Redesigning a minibinder for N-acetylmuramoyl-L-alanine amidase

Target sequence, which may be a single domain of the amidase: MIPEKFSESKIISRLEWDAIPVPIGKPYFPHVPNKVIIHHYGFPSDKPNLKISKSFKGHASIRELQRDDIKELGLIDIKFHYIISPTGAIYEGRPSQYIGKHIPGYDNGAIGVLVYGNYNVEPLTFVVKEAIVWLLLHLRYKHGIELPKYLYGHCCKALTTCPGYNLNAYIQKLKAGRP

Starting minibinder, 73 residues: MRRDKKDKEFLRFIVEQAKKDGLDIEQSSFSPEEILEKHGPNKKALKKAIKEEFRKRGLKNLDLKKFDEFLKR

In silico complex, binder last:
């Protein structure tokens, strides 16, 4: 049973941010979540030092992520399961019982969490750290994932700087018991 | 990865080319976004990586003239 303080009611639902429903005839595929992969929003390919956090515009930015994944990547839905905003808000993306599309070759069982920002150059604020810890505890109760043992940054599974230097350093601190 | 207009247009082009041969994007490990992130500043490496990804999957509908036009943007 999930304790009330880690309840789904603390997560901004797909209904609340006005998600596009999944097209008829294009089903999700189920998985058994067993790990968490942390991503950052990142940066344009030719502007690696662009700071992104102050471009966040609430629900509209989440809708943009979903629409881009559908229209530009040809996916059925937003590819991440959760999005953490620069204000520490937590948004529901693709429902967590279904396979995401955030880590090619390793999506089965992987909960994808996007932290909105470019964490190669932006600091990881207290409110974002709090949101990460809250979400990990929620997922531990919801899916029985052994955390922080099966917590990873995207760079652990691919040759990438994602989730950015600052965020990856924080992930390592969480895994070492030094939050 | 943040996607500006140039990156969105490039990714859409690559995805549509792959879909012409019937690739199910949702069910594959095909990720032009990851390839763009890895190689984006190096246009030669990016072109090589995308061509190799298509070859590896037996995808034949990559319009190289349009590809080169996107790389110039």
């Amino acid at each position: 049973m999930i304790p009330e303080k880690f309840s789904e009611s603390k997560i901004i639902s797909r209904l609340e941010w006005d998600a596009i429903p999944v097209p008829i005839g294009k089903p999700y595929f189920p998985h058994v979540p067993n790990k968490v992969i942390i991503h950052h929003y990142g940066f344009p390919s030719d502007k690696p030092n662009l700071k992104i956090s102050k471009s966040f515009k609430g629900h509209a930015s989440i809708r943009e992520l979903q629409r881009d994944d559908i229209k530009e990547l040809g996916l059925i839905d937003i590819k991440f399961h959760y999005i953490i905003s620069p204000t520490g808000a937590i948004y529901e993306g693709r429902p967590s019982q279904y396979i995401g599309k955030h880590i090619p070759g390793y999506d089965n069982g992987a909960i994808g969490v996007l932290v909105y920002g470019n964490y190669n150059v932006e600091p990881l604020t207290f409110v974002v750290k709090e949101a990460i810890v809250w979400l990990l505890l929620h997922l531990r109760y919801k899916h029985g994932i052994e955390l922080p043992k099966y917590l990873y940054g995207h760079c652990c599974k691919a040759l990438t700087t994602c989730p950015g230097y600052n965020l990856n350093a924080y992930i390592q601190k969480l895994k070492a018991g030094r939050p | 990865m943040r996607r500006d207009k140039k990156d969105k247009e490039f990714l859409r082009f690559i995805v549509e080319q792959a879909k012409k041969d019937g690739l199910d994007i949702e069910q594959s490990s095909f990720s032009p976004e990851e390839i763009l992130e890895k190689h984006g500043p190096n246009k030669k490496a990016l072109k090589k990586a995308i061509k190799e990804e298509f070859r590896k999957r037996g995808l034949k509908n990559l319009d190289l003239k349009k590809f080169d036009e996107f790389l110039k943007r």

The site on the amidase was made largely of loops. One stretch ran from Tyr41 through Phe43, Pro44 and Ser45 to Asp46. A nearby helix presented the acidic Glu64, Asp68, Asp69 and Glu72, along with Leu73, and further loops contributed Ile76, Lys79, Arg94, Lys101 and Pro104. The starting binder met this surface with its N-terminal tail, its first two helices and the loop between them.

All the structures and binding effects described here came from computer prediction, and none was measured at the bench. Each mutant was built on the working design, the best sequence up to that point, and compared with it.

The first mutant combined K8H, Q27L, E33F and E34Y, and was predicted to be strongly deleterious. In the starting binder, Lys8 formed salt bridges with the target's Glu64 and Asp68, and Glu33 formed one with the target's Lys79. Binder residues Gln27 and Glu34 rested on Phe29 and Pro104, respectively. The mutant could not be placed reliably on the target. Losing the charge pairs may have been responsible, but the four changes could not be separated.

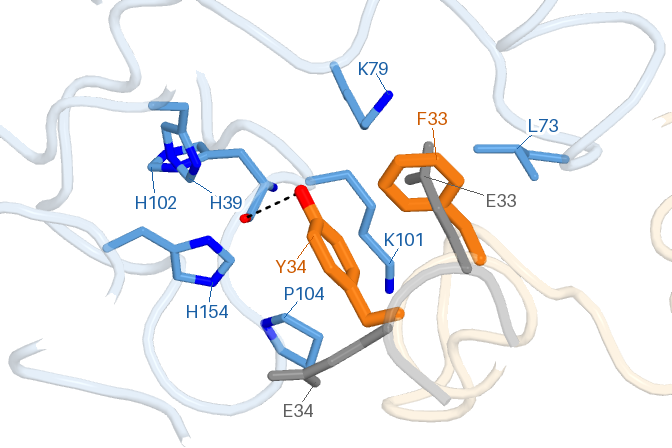
E34Y and E33F near the target's Leu73, Lys79, Lys101 and Pro104, with old side chains in gray, new ones in orange and target residues in blue. In every panel, a dashed line is a polar contact in that particular model; some don't hold up in repeat predictions, and the text doesn't count them.

R3Y, Q27V, E33Y and P41T together were predicted to be deleterious. Replacing the binder's Arg3 took a positive charge away from the target's Lys79, but the new tyrosine only grazed that residue and Leu73. Binder Val27 kept the contact with Phe29, and binder position 41 stayed clear of the target. The most visible loss was at position 33, where tyrosine kept neither the glutamate's salt bridge to Lys79 nor its packing on Leu73. The binder's Arg12 also ended up near the target's like-charged Lys71.

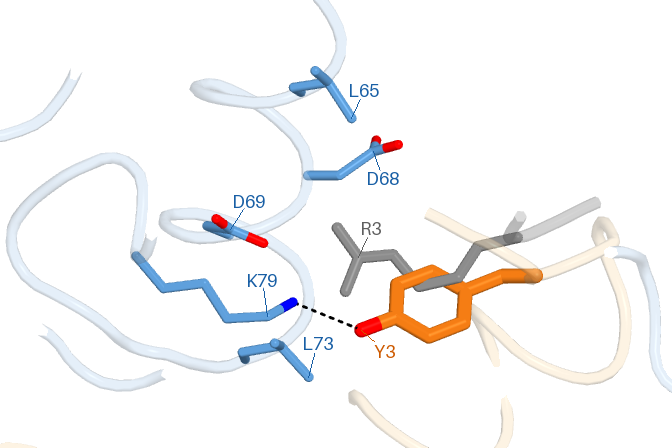
R3Y beside the target's Asp68, Asp69, Leu73 and Lys79.

Pairing D7R with E26L gave a strongly deleterious prediction. The binder's Asp7 had hydrogen-bonded to the target's Ser45, including its backbone. Binder Glu26 had packed against Ile76, hydrogen-bonded to its backbone and paired with Arg94. Neither arginine nor leucine can accept hydrogen bonds as a carboxylate does, which may be why no dependable binding arrangement emerged. The starting sequence remained the working design.

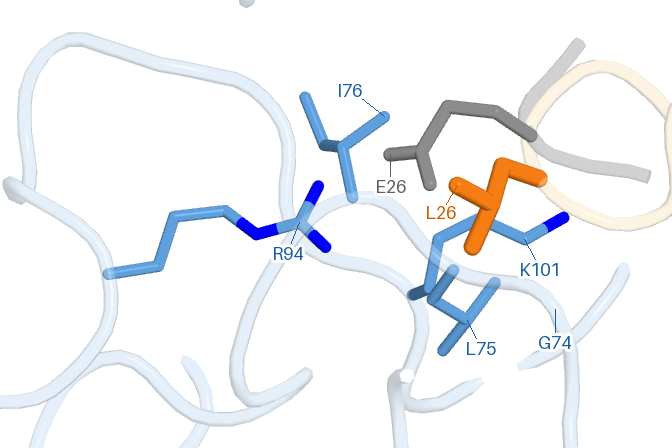
E26L laid onto the earlier design's pose, near the target's Leu75, Ile76 and Arg94.

The double mutant I25Q and E34S was predicted to be beneficial. Ile25, in the binder's central loop, had only brushed the target, whereas Gln25 made a hydrogen bond through its backbone to the target's Lys101. Since the side chain was not the bonding partner, glutamine may have helped by letting the loop settle differently. Binder Ser34 made less contact with the target's Pro104 than the glutamate had, and binder Leu11 slipped off Leu73. Both mutations entered the working design.

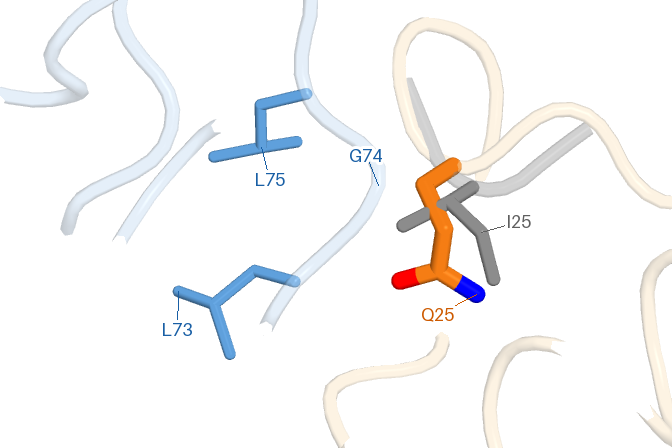
I25Q next to the target's Leu73, Gly74 and Leu75.

For R3N with K8Y, the prediction was strongly deleterious. In the working design, the binder's Arg3 paired with the target's Asp69, and Lys8 paired with Asp68. The mutant docked in a different way, with Asn3 against the target's Ala169 and Gln172, and Tyr8 against Thr161, Gly164 and Tyr165. The two positive side chains had probably helped hold the binder on the acidic helix.

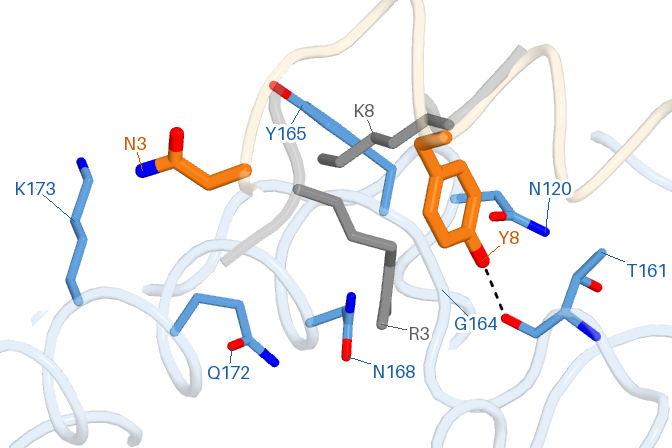
K8Y and R3N with the old binder laid onto the new pose, near the target's Thr161, Gly164, Tyr165 and Gln172.

Next came R2Y and D7E, a combination predicted to be beneficial. The binder's Arg2 had hydrogen-bonded to the target's Tyr41, packed on Tyr41 and Pro44, and paired with Glu64. Tyr2 gave up that salt bridge but lay against Tyr41, Phe43, Pro44 and Ile52, with a backbone-to-backbone hydrogen bond to Tyr41. A broad ring plausibly suited this largely nonpolar patch better than arginine did.

The binder's Glu7 held on to the target's Ser45 and reached its backbone too. Elsewhere on the binder, Lys8 picked up Glu64, Arg3 gained a salt bridge to Glu72, and Asp4 settled on Pro44. This mutant became the working design.

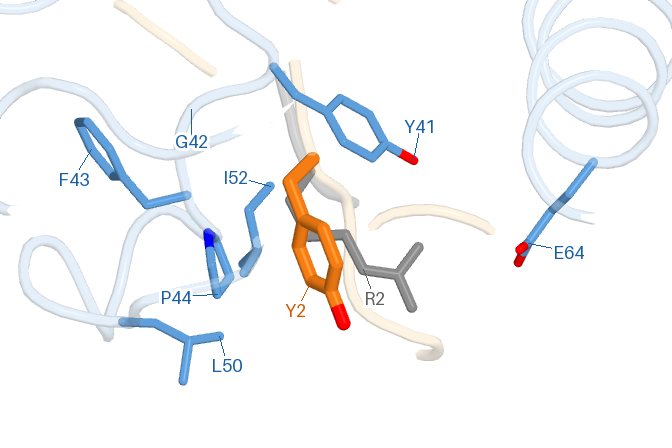
R2Y among the target's Tyr41, Phe43, Pro44, Ile52 and Glu64.

A mutant carrying Y2R, E7D, S34E and P41G was predicted to be deleterious. Three of these mutations restored starting residues. The binder's Arg2 made only glancing contact with the target's Phe43, in place of the tyrosine's broad packing, and Asp7 kept Ser45 but lost the bond to its backbone. Binder Glu34 regained Pro104, while Gly41 made no lasting contact. The contacts from binder Asp4 to Pro44 and from Lys8 to Glu64 also disappeared, suggesting that the tyrosine had helped seat the whole N-terminal end.

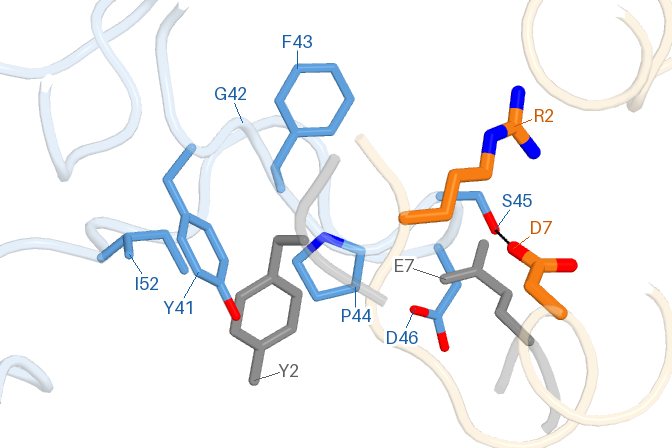
Y2R and E7D along the target's Tyr41, Phe43, Pro44 and Ser45.

Y2I, L11F, V15W and S31W were predicted to be strongly deleterious as a set. They removed the binder's ring from the Tyr41 patch and added bulky rings at three other places. In the working design, the binder's Leu11 and Val15 both touched the target's Leu73, and Ser31 touched Pro104. No trustworthy placement was found for the mutant, so crowding and the loss of Tyr2 both remained possible causes.

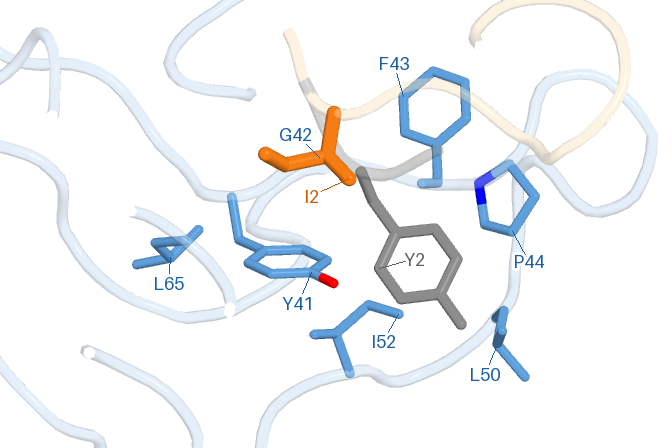
Y2I by the target's Tyr41, Phe43, Pro44 and Ile52.

The prediction for E7D, D21N, P41G and K51E was neutral. This time the binder's Asp7 made the same hydrogen bonds to the target's Ser45 as Glu7 had, and binder positions 21, 41 and 51 had little or no contact either way. Binder Met1 gained packing on Pro44 and Ser45, while Glu37 lost its hydrogen bond to Thr160. The working design was kept. Because E7D and P41G were tolerated here, the earlier setback involving them more likely came from Y2R or S34E.

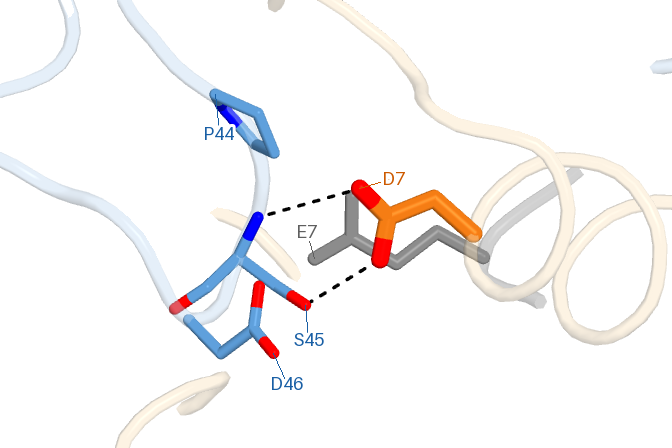
E7D facing the target's Pro44, Ser45 and Asp46.

Y2L together with L11K was predicted to be strongly deleterious. The binder's Leu2 lay against the target's Ser45, without the tyrosine's packing or its backbone bond to Tyr41. Binder Lys11 only skimmed Glu72 and Leu73, and Arg3 lost its salt bridges to Asp69 and Glu72. Being hydrophobic may not have been enough at position 2, although replacing a nonpolar contact with a charge at position 11 could also have done the damage.

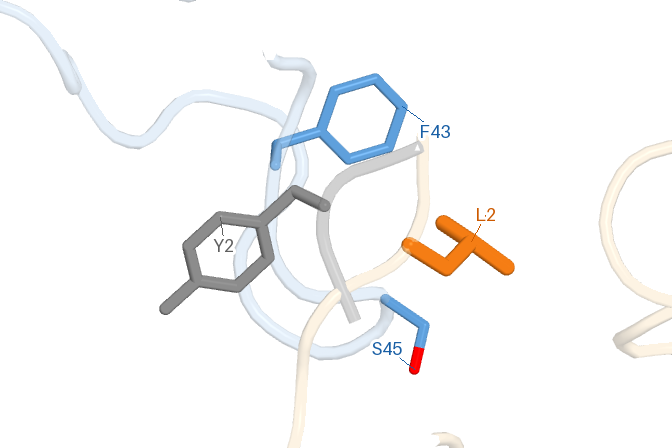
Y2L with the old binder laid onto the new pose, near the target's Phe43 and Ser45.

Combining K8A with V15Y also produced a strongly deleterious prediction, and the model could not settle on a complex. Alanine could neither pair with the target's Glu64 and Asp68 nor reach across Glu72 as the binder's Lys8 had. Tyrosine, meanwhile, put a large ring where the compact Val15 had met the target's Leu73. Either change could have been enough.

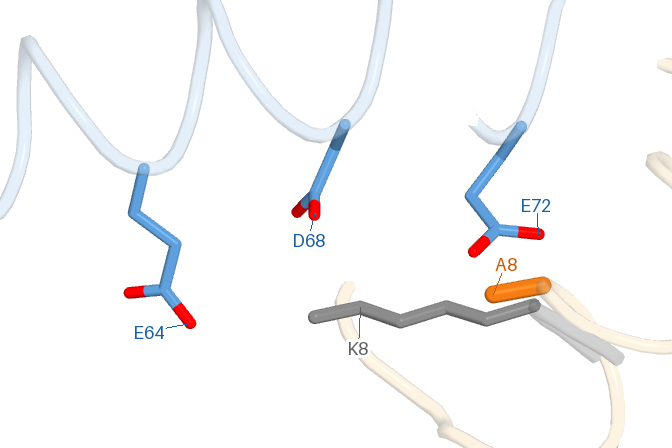
K8A opposite the target's Glu64, Asp68 and Glu72.

D4S and E33D were predicted to be neutral, and were not adopted. Serine at binder position 4 removed a negative charge from beside the target's Asp46 but lost most of the packing on Pro44, so the two effects may have cancelled. The binder's Asp33, though shorter than glutamate, still touched the target's Leu73 and paired with Lys79.

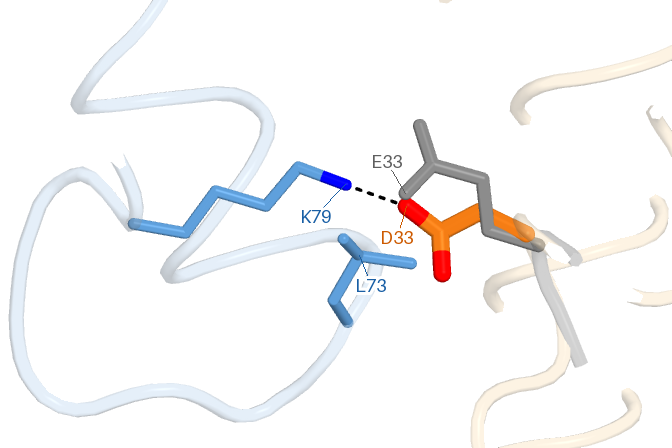
E33D beside the target's Leu73 and Lys79.

With Y2M, R12Y, E26R and E33W, the predicted effect was strongly deleterious, and no credible docking remained. The binder lost its ring at position 2 and the acid that had paired with the target's Lys79. E26R also put a positive charge where the binder had faced the target's Arg94. Binder Arg12 had sat near the like-charged Lys71, but any relief from replacing it was hidden by the other changes.

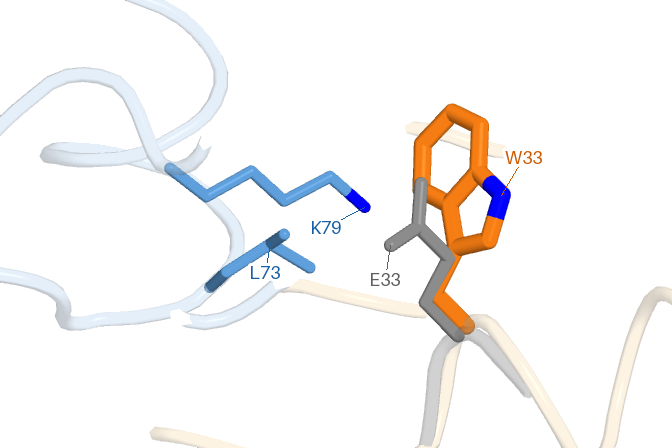
E33W laid onto the earlier design's pose, next to the target's Leu73 and Lys79.

E7Q, R12H, E33M and K38H added up to a neutral prediction. The binder's Gln7 lost the hydrogen bonds to the target's Ser45, and Lys8 let go of Glu64. On the other hand, binder His12 hydrogen-bonded to the backbone of Lys71, and His38 packed on Leu159. Binder Met33 lay against Leu73 and Lys79 with no salt bridge, so that charge pair appeared dispensable in this setting. Gains may have offset losses, and the working design stayed as it was.

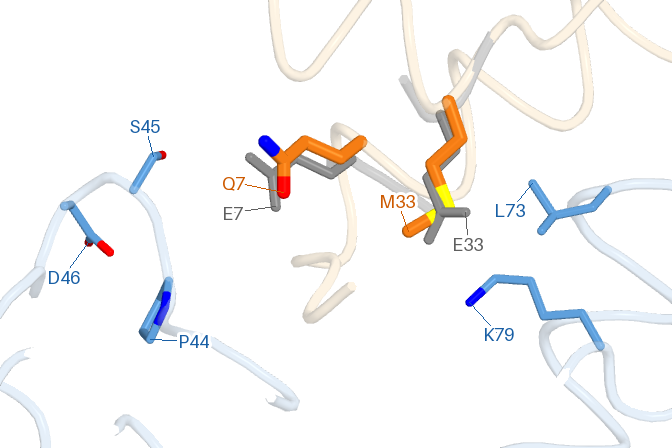
E33M and E7Q with the target's Ser45, Leu73 and Lys79.

The mutant with D4N, E7D, S29D and K51L was predicted to be beneficial. The binder's Asn4 kept the packing on the target's Pro44 and replaced a like-charge encounter with Asp46 by a hydrogen bond, which an amide can donate and a carboxylate cannot. Binder Asp29 packed on Pro104, which serine had scarcely reached. Asp7 preserved the bonds to the target's Ser45, and Leu51 stayed outside the interface.

The binder's Arg3 also moved clear of the target's Lys79 and hydrogen-bonded to the backbone of Asp68. Binder Met1 gained Pro44 and Ser45 while Glu37 lost Thr160, shifts already seen in a neutral mutant. D4N and S29D offered the most direct explanations, though neither was tested alone. All four mutations were kept.

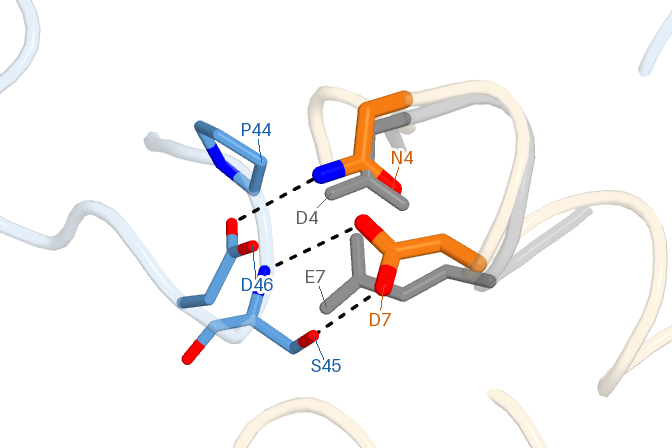
E7D and D4N against the target's Pro44, Ser45 and Asp46.

That mutant was the best design overall, with a confidently modelled interface and a predicted result far better than the start. It carried R2Y, D4N, I25Q, S29D, E34S and K51L, with position 7 back at aspartate.

Final minibinder: MYRNKKDKEFLRFIVEQAKKDGLDQEQSDFSPESILEKHGPNKKALKKAILEEFRKRGLKNLDLKKFDEFLKR

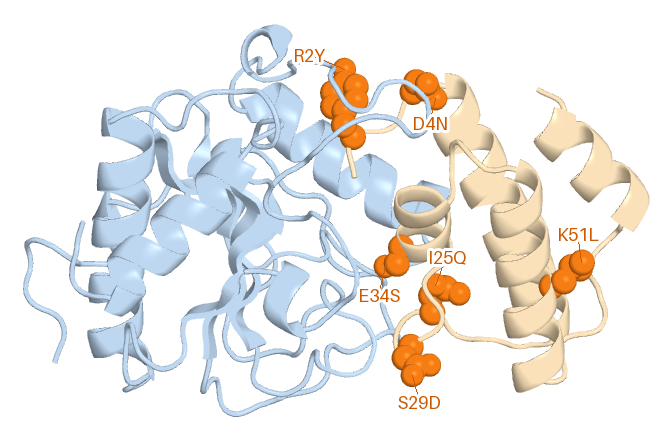
The whole final complex, with the target in pale blue, the binder in pale orange and the side chains that differ from the start as orange spheres.

For this target, the predictions favored a binder with tyrosine at position 2, spread over the target's Tyr41, Phe43, Pro44 and Ile52. They favored asparagine at position 4 to bond with Asp46, and either acid at position 7 to hold Ser45. The positive Arg3 and Lys8 matched the target's acidic helix. In the binder's central loop, Glu26 engaged the target's Ile76 and Arg94, the backbones of Gln25 and Ser28 bonded to Lys101, and Asp29 rested on Pro104. Beside the target's Leu73, the preferred binder residues were a compact valine at position 15 and glutamate, aspartate or methionine at position 33.

The predictions argued against replacing the binder's Tyr2, Arg3, Lys8 or Glu26, and against aromatic rings at positions 15 and 33. Every mutant with one of those changes fared worse, although each carried other mutations that may have shared the blame.